Mutating a minibinder against a Knr4/Smi1-like protein

The starting design is an 85-residue minibinder that lays its strands across a helical patch of the target, a Knr4/Smi1-like domain-containing protein from Eubacteriales. All structures and binding effects described here come from computation, not from experiment.

Target: MNILKELAKKANRKETIKTVLETTTYFFYWNSPVSIKELETFEFLHDCSLPDIYKEFLLISNGAIIFKSEHEDDGYKLLGLREIEETTQELKESGYDIPERCYCFLECLFSDDILLFDLRKKGCYSIIDGEVGYPAPEWESIRFKLNDFFIKLCQCNGAMFWRW

Starting design: GVAKMKRAVIVFKSGRAALVIEQENGNIWVAILESVEEGEALVKQVLEGKDPSPIPELVKLETEDSLRRARAILDSKEYAIIKFN

Structure prediction before any mutation:
Amino acid sequence: MNILKELAKKANRKETIKTVLETTTYFFYWNSPVSIKELETFEFLHDCSLPDIYKEFLLISNGAIIFKSEHEDDGYKLLGLREIEETTQELKESGYDIPERCYCFLECLFSDDILLFDLRKKGCYSIIDGEVGYPAPEWESIRFKLNDFFIKLCQCNGAMFWRW
Amino acid sequence: GVAKMKRAVIVFKSGRAALVIEQENGNIWVAILESVEEGEALVKQVLEGKDPSPIPELVKLETEDSLRRARAILDSKEYAIIKFN
């Protein structure tokens, strides 16, 4: 099951998340899909393969904002195809030594932290925790594949669980 | 009006084949071919003096990084490049 596809199929969602101490309403914003031809062009020019789960998501919604509360700069931005290129390039130009075939796909809206795909190894991928304040070669991989990552994110109501 | 083609190449890399077209106005368009064999067929048509056909749907490049990568392909002497008039 692709959890991102399931979430994206529920247009105009807002979610009320209740904790022991508070109730928070979260908003999810979806975009128009990217085309298969745009995906193929990206993969050809960059000599890589995006994770299948993420490609399936992009074909329904070309990026998204998730777990956004009404009154705070919180939540996450899932990058669309154009943003994957542009944000990664901007990070490189600002001084991060990001290797070829590593691309930002998620930005934290409440900090400068990011997550990247590591696509250097053919036939597989990993997720890199792009922690602000550390040089890119020191960033560590997280132990989740993409679908399990988003399942856990939903289970934790948008909390930054991979830092726990 | 319709922007004139400045240059175009058929490129083979990473087990894939593509048509890359740069227009006089600087726009760059790419079509990823379904197979290397399709690319070889287009090359053969060009070498025989024919207009290549069929041409797949073209994607316009919008980002600076994509444009830079496509220009590197168009400028390269390392690829099997077939130019159109």
């Amino acid at each position: 099951m692709n959890i991102l596809k399931e979430l994206a199929k529920k247009a105009n969602r807002k979610e009320t998340i209740k904790t022991v101490l508070e109730t928070t309403t979260y908003f999810f914003y979806w975009n128009s899909p990217v085309s298969i031809k745009e995906l193929e062009t990206f993969e050809f020019l960059h000599d890589c393969s995006l994770p299948d789960i993420y490609k399936e998501f992009l074909l329904i919604s070309n990026g998204a904002i998730i777990f956004k509360s009404e009154h705070e700069d919180d939540g996450y931005k899932l990058l669309g195809l154009r943003e994957i290129e542009e944000t990664t390039q901007e990070l490189k130009e600002s001084g991060y030594d990001i290797p070829e075939r590593c691309y930002c796909f998620l930005e934290c809206l409440f900090s400068d932290d990011i997550l990247l795909f590591d696509l250097r190894k053919k036939g597989c991928y990993s997720i890199i925790d792009g922690e602000v304040g550390y040089p890119a070669p020191e960033w560590e991989s997280i132990r989740f594949k993409l679908n399990d990552f988003f399942i856990k994110l939903c289970q934790c109501n948008g909390a930054m669980f991979w830092r726990w | 009006g319709v922007a004139k083609m400045k240059r175009a190449v058929i490129v083979f890399k990473s087990g894939r084949a593509a048509l890359v077209i740069e227009q006089e106005n600087g726009n760059i368009w790419v079509a990823i071919l379904e197979s290397v064999e399709e690319g070889e067929a287009l090359v053969k048509q060009v070498l025989e003096g024919k207009d290549p056909s069929p041409i797949p749907e073209l994607v316009k490049l919008e980002t600076e990084d994509s444009l830079r990568r496509a220009r590197a392909i168009l400028d390269s002497k390392e690829y099997a490049i077939i130019k159109f008039n």

The binder's Val11, Lys13, Arg16, Ala18 and Ile32 surround the target's Phe44, while Val30 and Val59 cover the target's Thr41, Lys37 and Glu38. Nearby, the binder's Thr63 and Ser66 hydrogen-bond to the target's Glu85, and its Arg69 reaches the target's Leu45, His46 and Glu100. Each candidate below mutates the binder and is compared with the incumbent, the best design so far, initially the starting one.

Q: What does Thr63→Asp do, in the loop before the second helix?

A: It is predicted to impair binding. Threonine rests against the target's Arg82, Glu85 and Glu86 and hydrogen-bonds to Glu85. Aspartate keeps only the Glu85 contact, without the bond, and the facing negative charges probably repel. The incumbent stays.

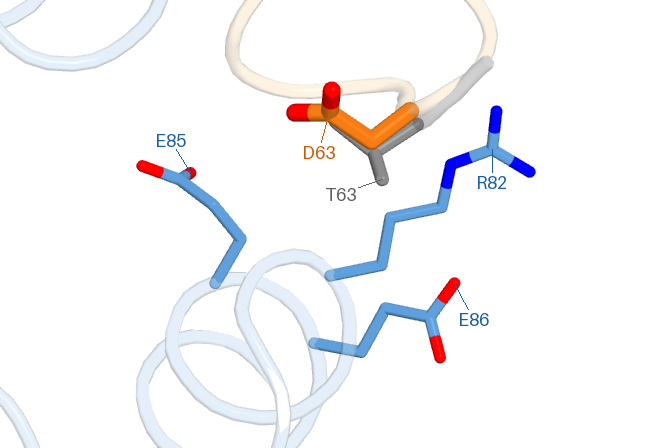
Thr63→Asp beside the target's Arg82, Glu85 and Glu86, with the old side chain gray, the new one orange and target residues blue. Dashes in these pictures mark polar contacts in a single prediction; the text counts only contacts that most of the models share.

Q: How does Ile32→Tyr/Val59→Tyr fare, in the third strand and a loop?

A: Predicted affinity falls sharply. Ile32 had fitted against the target's Glu40, Thr41 and Phe44, and Val59 against its Lys37 and Glu38. The mutant cannot be placed reliably, so crowding by one or both rings is only a guess. It is discarded.

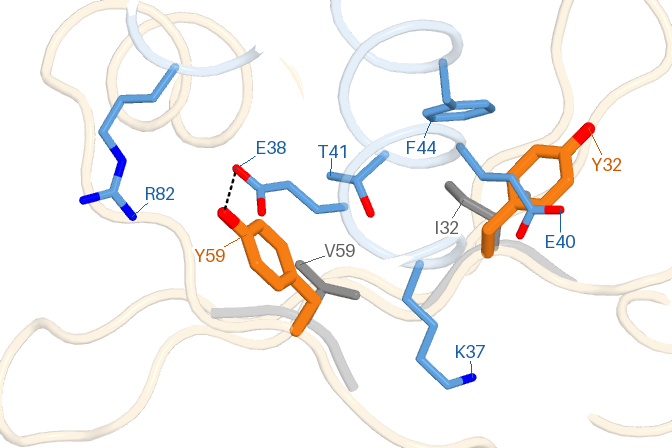
Ile32→Tyr/Val59→Tyr with the target's Lys37, Glu38, Glu40, Thr41, Phe44 and Arg82.

Q: What about Glu57→Asp/Ala70→Val, in a loop and the second helix?

A: The calculation disfavors it, and it is dropped. The shorter aspartate loses a faint touch on the target's Lys37, while valine presses on the target's Leu45, which alanine only grazed. Either mutation could be responsible.

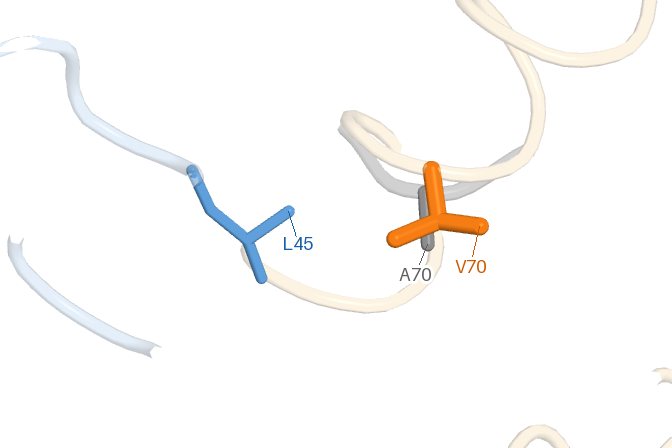
Ala70→Val beside the target's Leu45.

Q: What follows from Val30→Ala/Glu57→Lys, in the third strand and a loop?

A: The modelled interface deteriorates severely, leaving the incumbent in place. Alanine trims the side chain that covered the target's Thr41, and lysine brings positive charge near the target's Lys37. Both are plausible costs, but the binding geometry is too uncertain to confirm either.

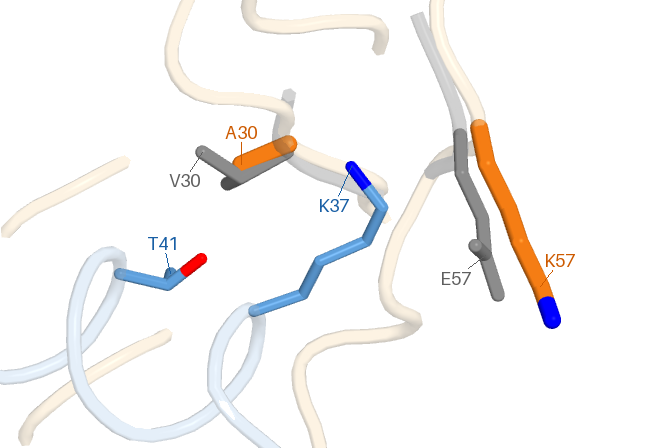
Val30→Ala/Glu57→Lys with the target's Lys37 and Thr41.

Q: How does Asp65→Glu/Arg68→Leu, in the second helix, compare?

A: Predicted affinity is essentially unchanged, and the incumbent stands. Aspartate sat near the like-charged Glu85 of the target, and glutamate now lies against it. Leucine gives up arginine's marginal contact with the target's Gln89, apparently at little cost.

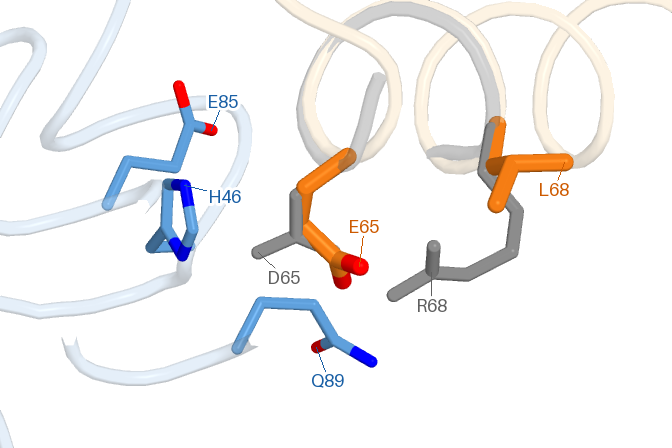
Asp65→Glu/Arg68→Leu with the target's His46, Glu85 and Gln89.

Q: What happens with Leu61→Ala/Arg69→Lys, in a loop and the second helix?

A: The calculation finds little difference, so neither is adopted. Lysine preserves arginine's hydrogen bond to the target's His46 and salt bridge with its Glu100. Alanine lets go of the target's Leu45, but the binder's Val30 now touches that residue and may compensate.

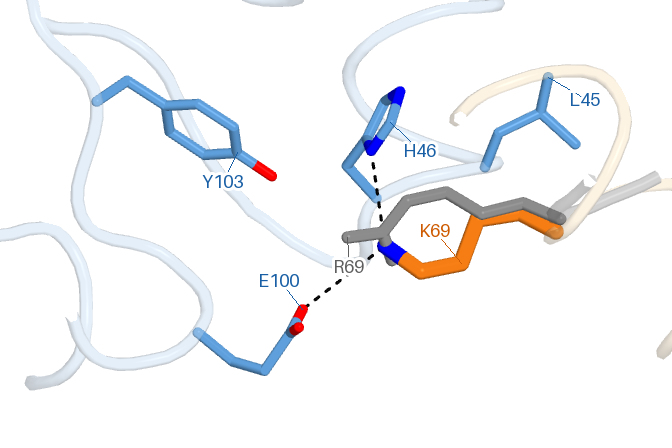
Arg69→Lys with the target's Leu45, His46, Glu100 and Tyr103.

Q: How does Lys13→Arg/Ala18→Leu fare, in the first two strands?

A: It is predicted to impair binding greatly and is discarded. Both original residues touch the target's Phe44, and lysine also hydrogen-bonds to its backbone. Leucine may overfill the space beside the ring, though no dependable arrangement emerges to test that idea.

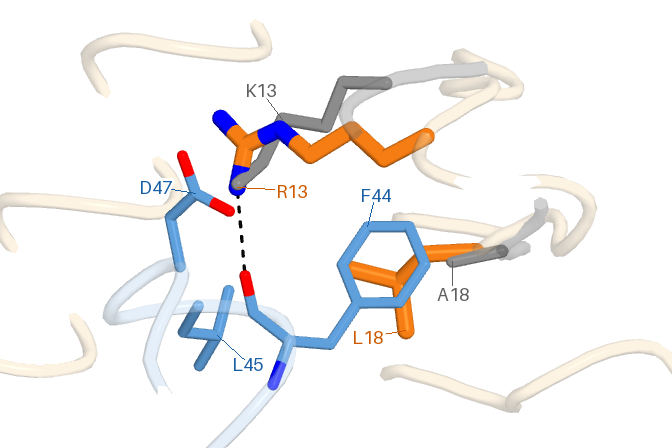
Lys13→Arg/Ala18→Leu with the target's Phe44, Leu45 and Asp47.

Q: What does Ser14→Asn/Gln45→Lys do, in a loop and the first helix?

A: Predicted affinity rises, and this becomes the incumbent. Asparagine retains serine's hydrogen bond to the target's Asp47, which gains a salt bridge with the binder's Lys13. Binder position 45 has no lasting target contact before or after. The new charge pair may help, but neither mutation can be credited alone.

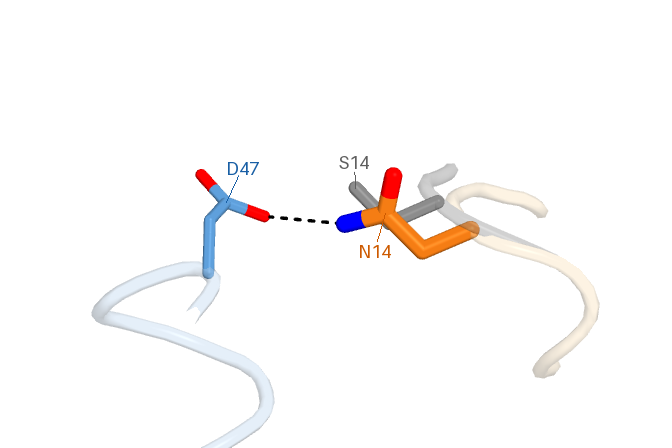
Ser14→Asn beside the target's Asp47.

Q: What about Arg16→Leu/Ile32→Gly, in the second and third strands?

A: The calculation strongly disfavors it, and the incumbent stays. Leucine still touches the target's Phe44 but cannot make arginine's hydrogen bond to the backbone of the target's Glu43. Glycine abandons the target's Glu40, Thr41 and Phe44, probably leaving a hollow and loosening the strand.

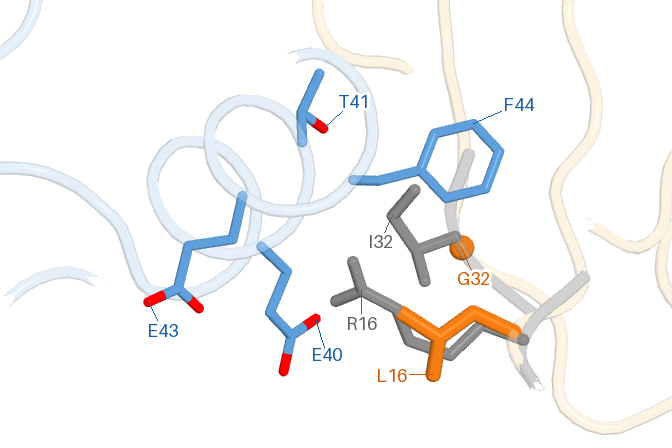
Arg16→Leu/Ile32→Gly with the target's Glu40, Thr41, Glu43 and Phe44.

Q: How does Val30→Asn/Val59→Tyr compare, in the third strand and a loop?

A: Predicted affinity drops steeply, so it is set aside. Where the valines offered nonpolar contact, asparagine hydrogen-bonds to the target's Thr41 and tyrosine to its Glu38. However, the binder's Lys13 and Asn14 lose their hydrogen bonds, and its Arg16 leaves the target's Phe44. The new bonds seem to come at the expense of the overall fit.

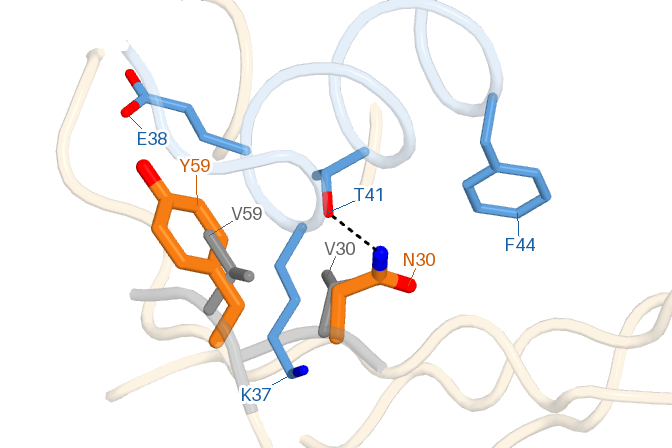
Val30→Asn/Val59→Tyr with the target's Lys37, Glu38, Thr41 and Phe44.

Q: What follows from Val59→Ile/Arg68→Lys, in a loop and the second helix?

A: The modelled interface holds about level, and the incumbent remains. Isoleucine, branched and nonpolar like valine, covers the same Lys37 and Glu38 of the target. Lysine loses only arginine's slight brush with the target's Gln89.

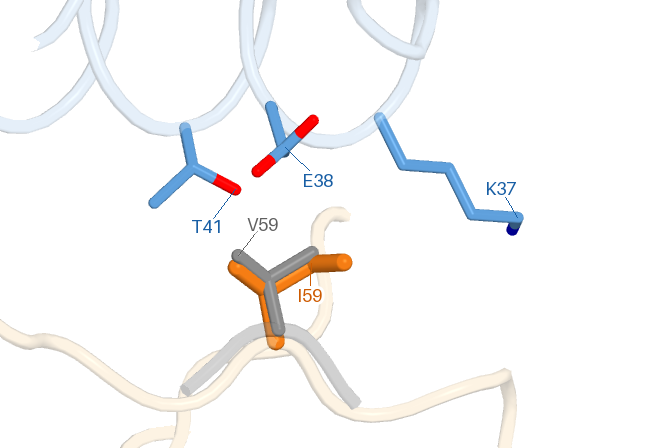
Val59→Ile with the target's Lys37, Glu38 and Thr41.

Q: What happens with Tyr79→Asn/Ile82→Lys, in a loop and the fourth strand?

A: The pair is predicted to improve binding and is carried forward. Neither position engages the target before or after these polar replacements. The binder's Val59 newly touches the target's Thr41, but the contacts do not really explain the gain.

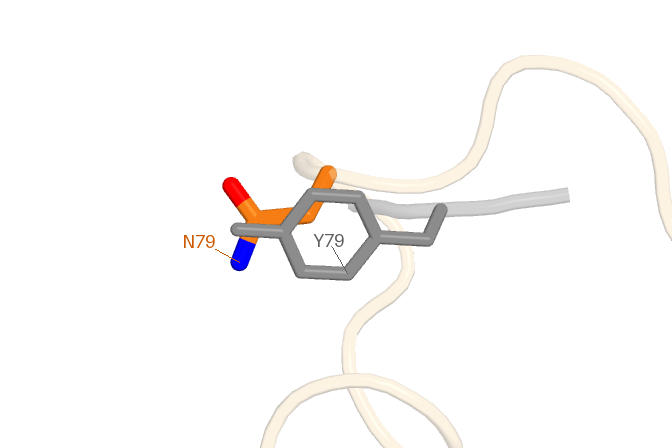
Tyr79→Asn, with no target residue near enough to draw.

Q: How does Arg16→Pro/Thr63→Ile fare, in the second strand and a loop?

A: The modelled interface deteriorates markedly, and the pair is dropped. Proline loses arginine's contact with the target's Phe44 and, lacking a backbone NH, may distort the strand. Isoleucine still meets the target's Arg82, Glu85 and Glu86 but has no hydroxyl to bond with Glu85.

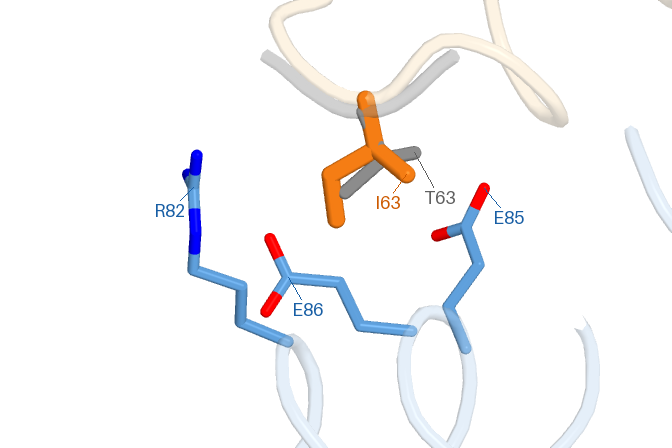
Thr63→Ile with the target's Arg82, Glu85 and Glu86.

Q: What does Lys13→Tyr/Asp65→Gln do, in the first strand and second helix?

A: Predicted affinity hardly moves, so the incumbent stays. Tyrosine still lies against the target's Phe44 but forfeits lysine's backbone hydrogen bond there and its salt bridge with the target's Asp47. Glutamine removes a negative charge beside the target's Glu85 and also reaches its Gln89. Losses and gains may cancel.

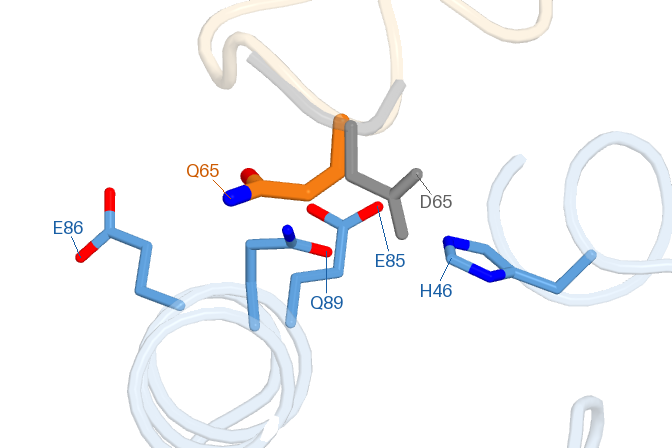
Asp65→Gln with the target's His46, Glu85, Glu86 and Gln89.

Q: What about Pro54→Ala, in a loop?

A: It is favored by the calculation and becomes the incumbent. Neither residue contacts the target, so the effect is presumably indirect, perhaps through a more flexible loop. The binder's Asn14 shifts its hydrogen bond from the target's Asp47 to the backbone of Phe44, and its Ile73 joins the residues touching Phe44. The binder's Lys13 loses its hydrogen bond and salt bridge.

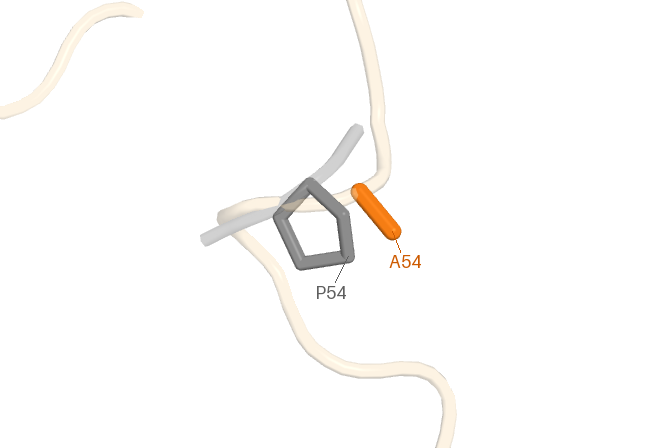
Pro54→Ala, with no target residue within drawing range.

Q: How does Ala70→Met, in the second helix, compare?

A: Predicted affinity falls, and alanine is retained. Methionine makes fuller contact with the target's Leu45, but the binder's Ile73 contact and Asn14 hydrogen bond with the target's Phe44 disappear. Together with the valine candidate, this suggests little spare room here.

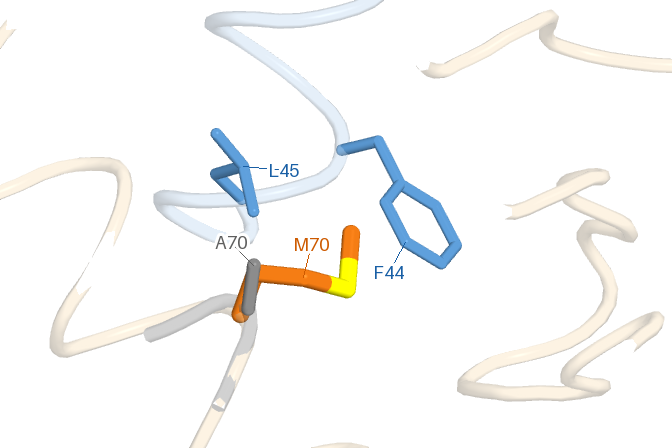
Ala70→Met with the target's Phe44 and Leu45.

Q: What follows from Glu62→Val/Arg69→Gly, in a loop and the second helix?

A: It is predicted to impair binding heavily and is discarded. Valine leans on the target's Arg82, which glutamate scarcely reached. Glycine erases arginine's contacts with the target's Leu45 and His46 and its salt bridge with Glu100, and may weaken the helix. That is the likelier cause, though it is not isolated.

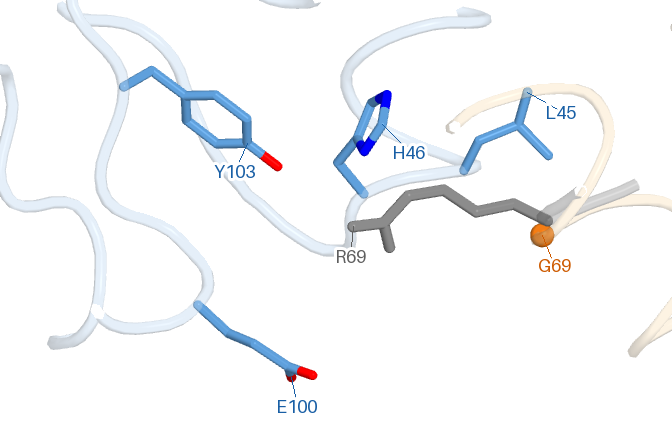
Arg69→Gly with the target's Leu45, His46, Glu100 and Tyr103.

The best design overall carries Ser14→Asn/Gln45→Lys/Pro54→Ala/Tyr79→Asn/Ile82→Lys. The calculation favors it far above the start and is confident of its interface.

Final design: GVAKMKRAVIVFKNGRAALVIEQENGNIWVAILESVEEGEALVKKVLEGKDPSAIPELVKLETEDSLRRARAILDSKENAIKKFN

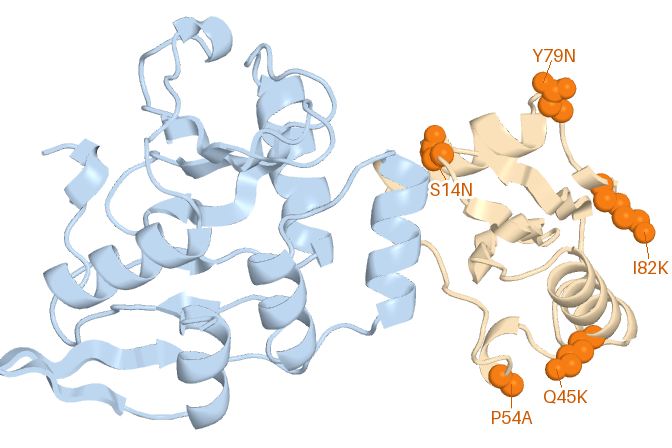
The final complex, target pale blue and binder pale orange, with side chains that differ from the start as orange spheres.

Against this target, the predictions favor a close fit around its Phe44 and Thr41, supplied by binder residues 13, 14, 16, 18, 30, 32, 59 and 73. They favor compact nonpolar side chains there (Ala18, Val30, Ile32, valine or isoleucine at 59), bordered by the long Arg16 and a hydrogen-bonding Asn14. They also favor a hydroxyl at binder position 63 for the target's Glu85, a long positive side chain at 69 for its His46 and Glu100, and a small residue at 70. Binder positions 13, 61, 65 and 68 appear more tolerant, and changes away from the interface can help.

The predictions argue against an acid at 63 or added bulk at 70. With less certainty, because the mutations came in pairs, they also argue against tyrosine at 32 or 59, leucine at 18, a smaller or polar residue at 30, leucine or proline at 16, and glycine at 32 or 69.